Reshaping a nanobody against a coral kinase

A phenylalanine sits among leucines and isoleucines on a helical surface of a Pim-2-like serine/threonine-protein kinase from stony corals (Scleractinia). That greasy patch and its charged rim were the site for a 118-residue nanobody. All the complexes described here were modelled, so the structures and binding outcomes are predictions rather than measurements.

The target, possibly one domain of the full protein: MTPFPGAKIYSAPEALTGNQTVKVDVYSFGVLLCEICIGKLPDPERRTQQVFMVTNRVIRALIRGCLHPDPTARPSMADIIRELEKGV

The starting nanobody: QVQLQESGGGLVQAGGSLRLSCAASGYTVSTNSMGWYRQAPGKEREFVAAINSRGNTLYADSVKGRFTISRDNAKNTVYLQMNSLKPEDTAVYYCAAFTSGGTFSLYWGQGTQVTVSS

Predicted structure:
């Protein structure tokens, strides 16, 4: 069983080393949010550039939080949903 | 107006299968991203699966290999095929529509109950 190749473009860095918590899903969701906002396929080599293309400051900050290198610094999925429901 | 209607939930034995459907109106499935989330009693809503406009899919680790998200652009509908169901999959399942433009918007359906008995 191998992961779908396109799925790696959403993967948290620690998922590649076998350290998997629910926070890997938060990272992947952050990548998805960025893709939705900018309309471009995620590029792991251009992550910072793509995040800067997100013009809404509140959404950009949320995405940066989701993509934090330290999984413990990332928001919970509940926090993310609550922010999005505020209509940002 | 975006409206999302989930269907296909129900009671199923552990190891069984269900297929959820999410029919969309006011929103074009083929050019946008769609997702599935779930919320078990007393727990926070969690991500399950998503599909983008290019057909690329993303799954939560807890459902990989058991759940498949797909879409039918002609019916403007997104599906979640759930196989090898476990009692911990018991939850209300919500379809979600994500829109972009200048601002991000998130729309939810009303949910469909899935109950997996042991």
């Amino acid at each position: 069983m191998t992961p779908f190749p396109g799925a790696k473009i959403y993967s948290a860095p620690e998922a590649l080393t076998g350290n998997q918590t629910v926070k890997v899903d938060v990272y992947s969701f952050g990548v998805l949010l960025c893709e939705i906002c900018i309309g471009k396929l995620p590029d792991p080599e251009r992550r910072t550039q793509q995040v800067f293309m997100v013009t809404n400051r509140v959404i950009r900050a949320l995405i940066r939080g989701c993509l934090h290198p330290d999984p413990t610094a990332r928001p919970s999925m509940a926090d993310i949903i609550r922010e999005l429901e505020k209509g940002v | 107006q975006v409206q999302l209607q989930e269907s296909g939930g129900g009671l199923v034995q552990a190891g069984g299968s269900l297929r959820l459907s999410c029919a969309a109106s006011g929103y074009t499935v083929s050019t946008n991203s769609m997702g599935w989330y779930r919320q078990a009693p007393g727990k926070e809503r969690e991500f399950v699966a998503a599909i983008n406009s290019r057909g690329n899919t993303l799954y939560a680790d807890s459902v990989k290999g058991r759940f498949t998200i797909s879409r039918d652009n002609a019916k403007n509908t997104v599906y979640l095929q759930m196989n090898s169901l476990k009692p911990e999959d018991t939850a209300v399942y919500y379809c979600a529509a994500f829109t972009s433009g200048g601002t991000f918007s998130l729309y939810w359906g009303q949910g469909t109950q899935v109950t997996v008995s042991s």

Numbering runs sequentially along each chain, with no antibody scheme. In the starting model, the nanobody's framework residues Y37 and F47 lay against that phenylalanine, the target's F29. CDR1 touched target I36, CDR2 reached toward Y10 and E35, and CDR3 covered the hydrophobic surface from I36 to L84. A script chose the edits, all in the nanobody, and each candidate was compared with the working design, the best one up to that point.

The first candidate, L58A in CDR2, was predicted to weaken binding. The leucine had rested against the target's Y10, S28 and L32, and with alanine the model found no convincing pose. A lone methyl group probably could not fill the space between those residues.

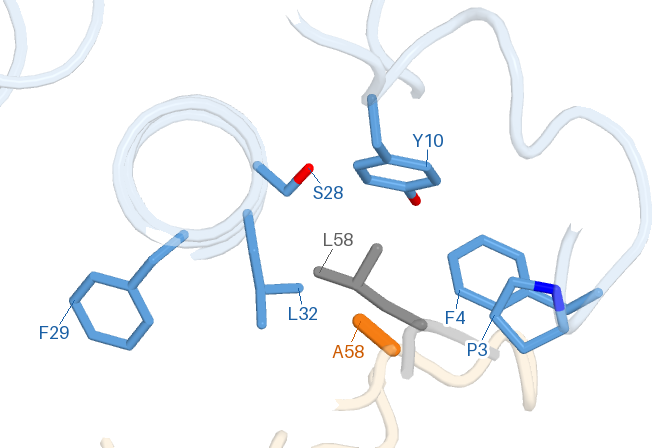
L58A beside target Y10, S28 and L32, with the old side chain in gray, the new one in orange and target residues in blue. Only one of the repeated predictions is pictured each time, with dashes for its possible hydrogen bonds; only those that persist from model to model count as bonds in the text.

S100G, in CDR3, left the modelled interaction about the same. Serine had leaned on the target's I36, which glycine only grazed. That small contact apparently contributed little, and the starting sequence remained the working design.

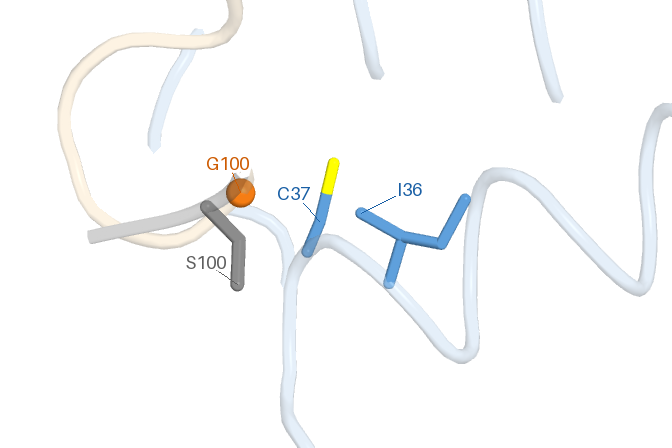
S100G near target I36 and C37.

With S33M in CDR1, predicted binding again held level. Methionine kept serine's contact with target I36 and extended to L32, while the nanobody's R45 gained a salt bridge to target E85. These additions brought no clear benefit, and the edit was not kept.

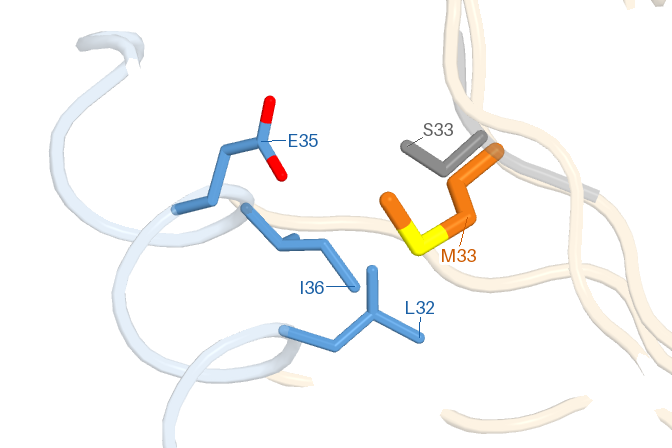
S33M among target L32, E35 and I36.

S33F+R54I+L58H was expected to be a weaker binder. It changed the CDR1 serine beside target I36, the CDR2 arginine paired with E35 and the leucine against Y10, S28 and L32. No reliable pose emerged. Added bulk, lost charge or the more polar histidine could each have been responsible.

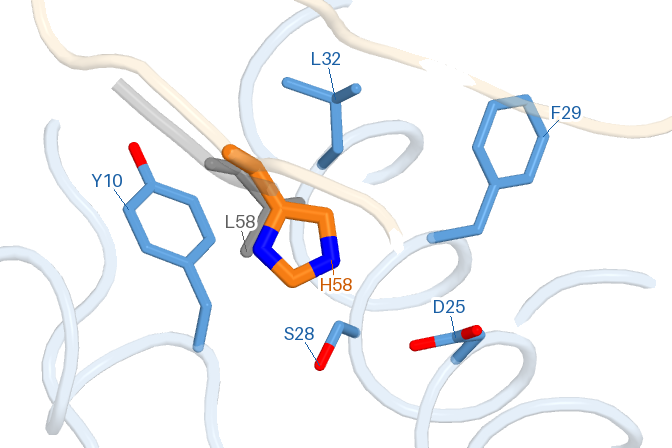
L58H with target Y10, S28 and L32.

The modelled interaction also got weaker with R54E. Arginine had formed a salt bridge with the target's E35, and the glutamate version could not be placed with confidence. Reversing the charge plausibly turned attraction into repulsion, though it also shortened the side chain's reach.

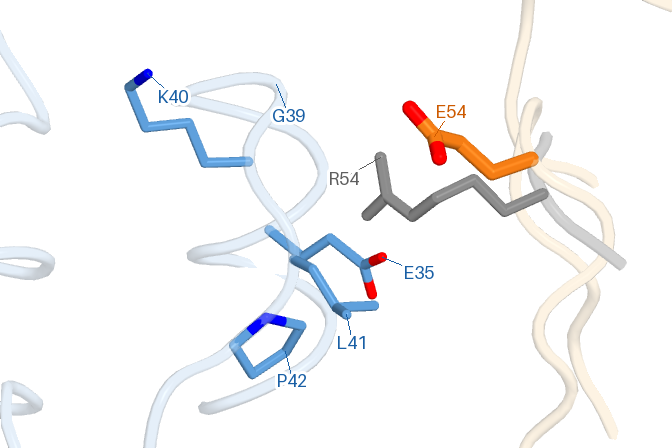
R54E near target E35, K40 and L41.

N56E+S100Y+F104L was predicted to strengthen binding and became the working design. In CDR3, position 100 traded serine's contact with target I36 for a tyrosine lying against C37 and I59. Phenylalanine at 104 had spanned target L33, I36, C37, I59 and L84, whereas the smaller leucine kept I59 and L84. The nanobody's G102 also gained a backbone hydrogen bond to the target's N56, and T103 met target V88.

Over in CDR2, the nanobody's own N56 had only brushed target F4, Y10 and L41, and the glutamate replacing it sat near the like charge of E35. Better sharing of the hydrophobic surface within CDR3 may have outweighed that awkward pairing, but no single edit can be credited.

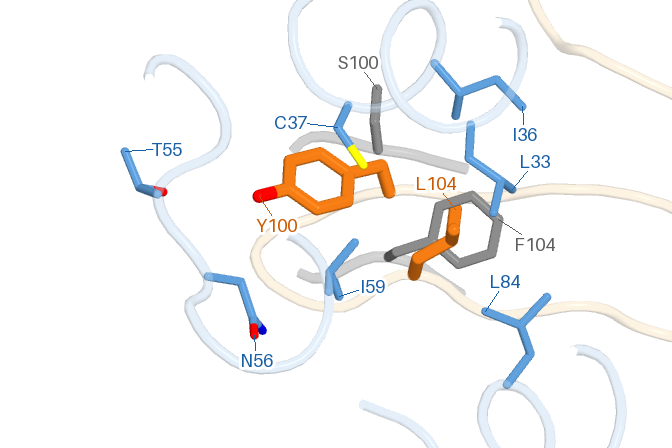
F104L and S100Y among target I36, C37, I59 and L84.

S53W, in CDR2, made no real difference to predicted binding and was left behind. Serine had no steady partner, while tryptophan reached the target's G39. The nanobody's A50 also met target L32, and its E56 met L41. A large ring resting on a loop at the rim may simply have had little to gain.

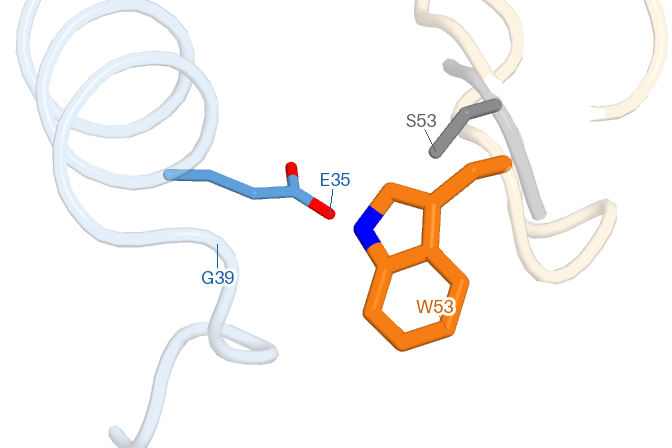
S53W near target E35 and G39.

For S33G, the prediction was weaker binding. Serine's contact with target I36 gave way to an uncertain pose. Since methionine had been tolerated here, the serine hydroxyl seemed dispensable. Glycine may have removed too much packing or made CDR1 too flexible.

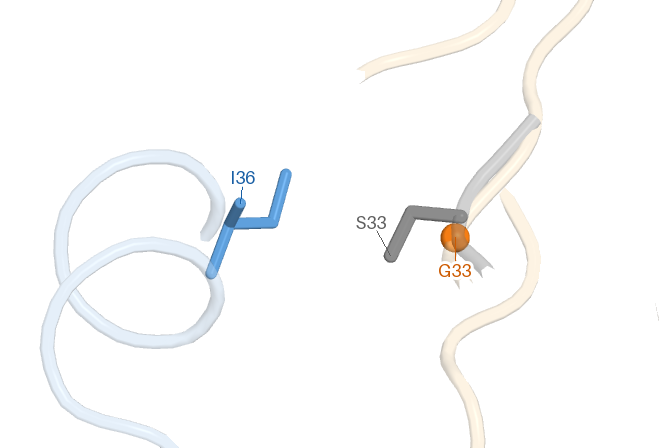
S33G beside target I36.

G102L was expected to be a much weaker binder. The CDR3 glycine had hydrogen-bonded through its backbone to the target's N56, and the leucine version had no dependable pose. Glycine can adopt backbone angles that are costly for other residues, so the loop may have needed it to make its turn.

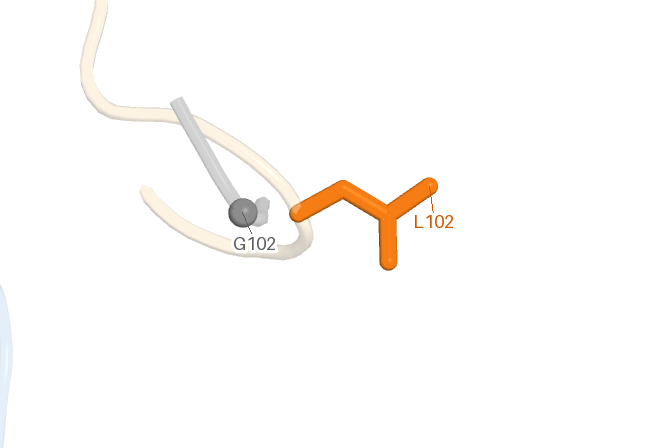
G102L, with no target residue close enough to be drawn.

R54S was predicted to weaken binding. In this working design the arginine lay against target L41, and with serine the model could not settle on a pose. Serine brings no negative charge, so repulsion alone could not explain both this result and R54E. Arginine's length, its positive charge or both seemed to matter.

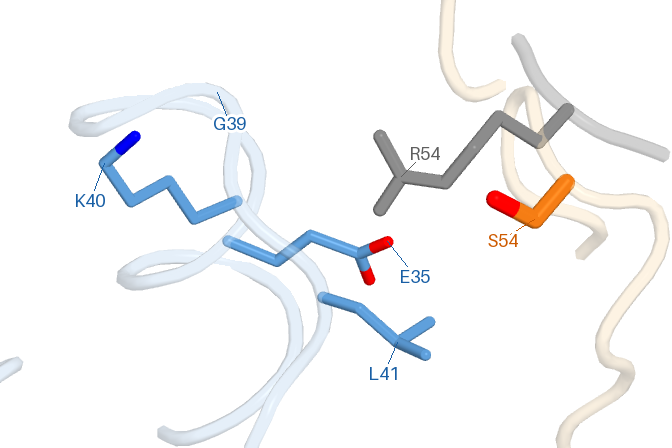
R54S near target E35, K40 and L41.

The modelled interaction got much weaker with Y100F+T103L+L106G. In the working design, these CDR3 positions touched the target at C37 and I59, at V88, and at L84, respectively. The candidate had no trustworthy pose to inspect. Removing a whole leucine side chain was the most drastic change chemically, but this result could not separate the edits.

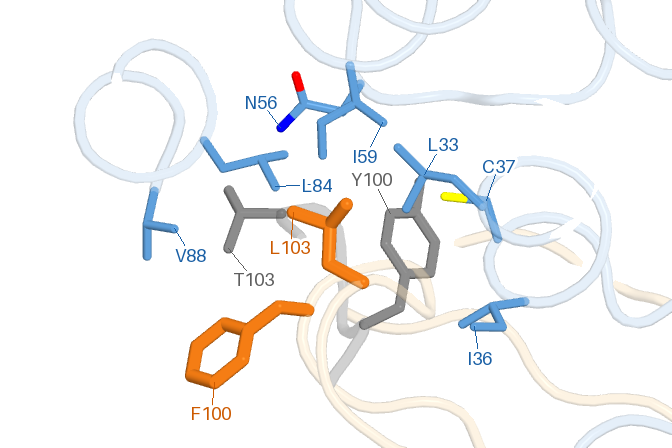
Y100F and T103L with target C37, I59 and V88.

R54I+L104W+L106M was likewise expected to bind far more weakly. It replaced the arginine against target L41, the leucine against I59 and L84, and the other leucine on L84, and the model offered no credible placement. Tryptophan might have crowded CDR3, but losing the arginine had already proved costly in the predictions, so the cause stayed open.

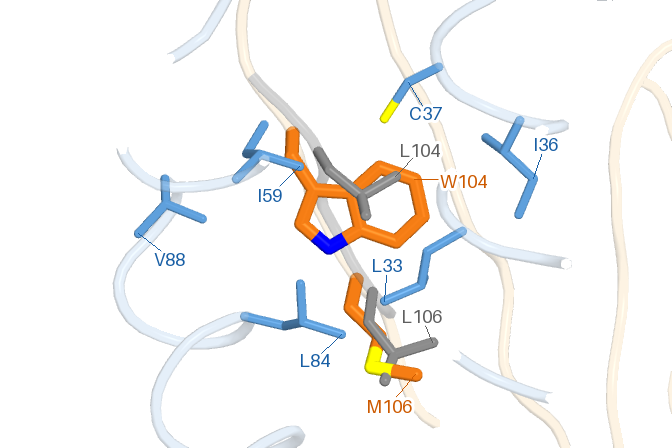
L104W and L106M near target I59 and L84, with the variant laid onto the earlier design's pose.

With F98I in CDR3, the modelled interaction got stronger, and the edit was carried forward. Phenylalanine had touched the target's F29 and I36. Isoleucine kept I36, and the nanobody's L104 gained contact with target C37. A compact, branched side chain may have let the loop settle more closely than the ring allowed.

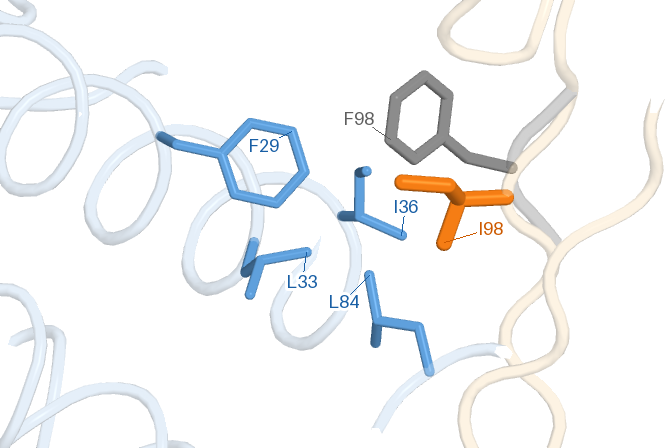
F98I among target F29, L33 and I36.

N52T, in CDR2, was predicted to strengthen binding further and joined the working design. Asparagine had hydrogen-bonded to target Y10 and E35, as well as resting against E35. Threonine kept only the packing, while the nanobody's R54 gained contact with target K40. The lost hydrogen bonds make this hard to explain from contacts alone, although threonine may have let the arginine sit better.

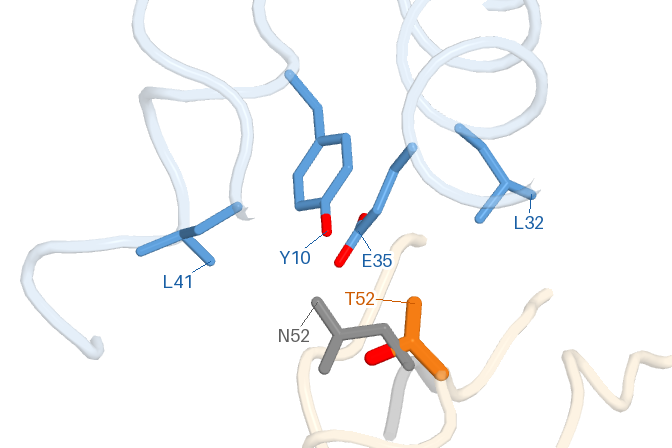
N52T near target Y10 and E35.

Predicted binding was essentially unchanged by T103I, which was not kept. Both side chains touched the target's V88, suggesting that this CDR3 position accepted either a polar or a greasy branched residue. The nanobody's R54 lost its salt bridge to target E35, so that pairing may not have been the arginine's whole contribution.

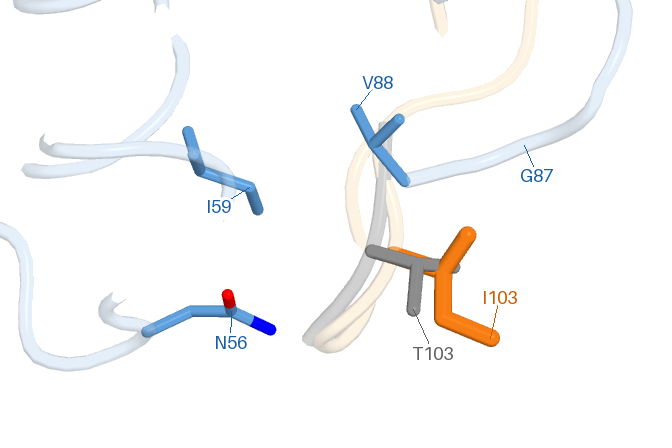
T103I beside target G87 and V88.

L58Q was expected to be a much weaker binder. Glutamine still reached target Y10 and S28 but lost leucine's contact with L32, and the nanobody's F47 came away from target F29. A polar amide probably suited this greasy spot poorly. Together with L58A, the result suggested that the position needed both bulk and hydrophobicity.

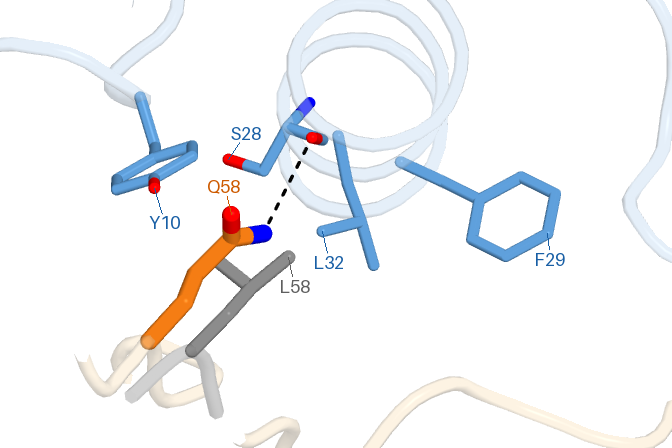
L58Q among target Y10, S28, F29 and L32.

L106G on its own was predicted to weaken binding sharply. Leucine's packing against target L84 was replaced by a hydrogen bond between the two backbones, and the pose shifted. The nanobody's W108 lost its hydrogen bond to target E85, and its E56 moved away from both L41 and the like-charged E35. The leucine seemed to anchor the whole arrangement, and its loss may also have been enough to explain Y100F+T103L+L106G.

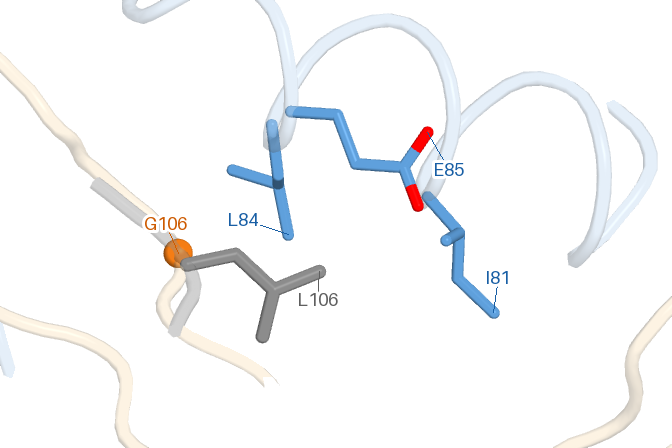
L106G near target I81, L84 and E85.

The best design overall therefore carried N52T+N56E+F98I+S100Y+F104L. It was expected to be a much stronger binder than the starting nanobody, although its modelled interface was only moderately confident.

Its sequence: QVQLQESGGGLVQAGGSLRLSCAASGYTVSTNSMGWYRQAPGKEREFVAAITSRGETLYADSVKGRFTISRDNAKNTVYLQMNSLKPEDTAVYYCAAITYGGTLSLYWGQGTQVTVSS

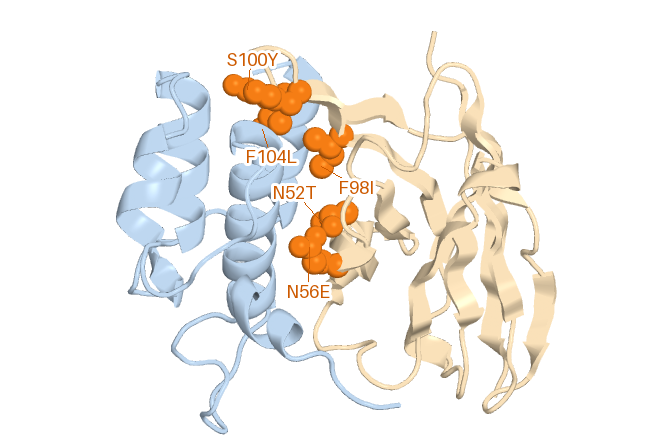
The whole final complex, with the target in pale blue, the nanobody in pale orange and side chains that differ from the start as orange spheres.

Against this target, the predictions favor well-fitted hydrophobic side chains across the helical patch. The clearest cases are the nanobody's L58, against target Y10, S28 and L32, and its L106, against L84. At 98, isoleucine is preferred to phenylalanine, and it touched both target F29 and I36 in the final model. Y100 and L104 cover the surface around target C37 and I59, though they were favored only as a set with E56. Framework residues Y37, F47 and W108 lie over target F29, M77 and I81, but were never varied.

At the rim, the predictions favor the long, positive R54 beside target E35, K40 and L41, threonine at 52, and glycine at 102, where the nanobody's backbone meets the target's N56. Positions 33, 53 and 103 accepted larger side chains without predicted gain. The changes to avoid are shrinking 58 or making it polar, putting glycine at 33 or 106, giving 54 a short or acidic side chain, and placing a bulky residue at 102.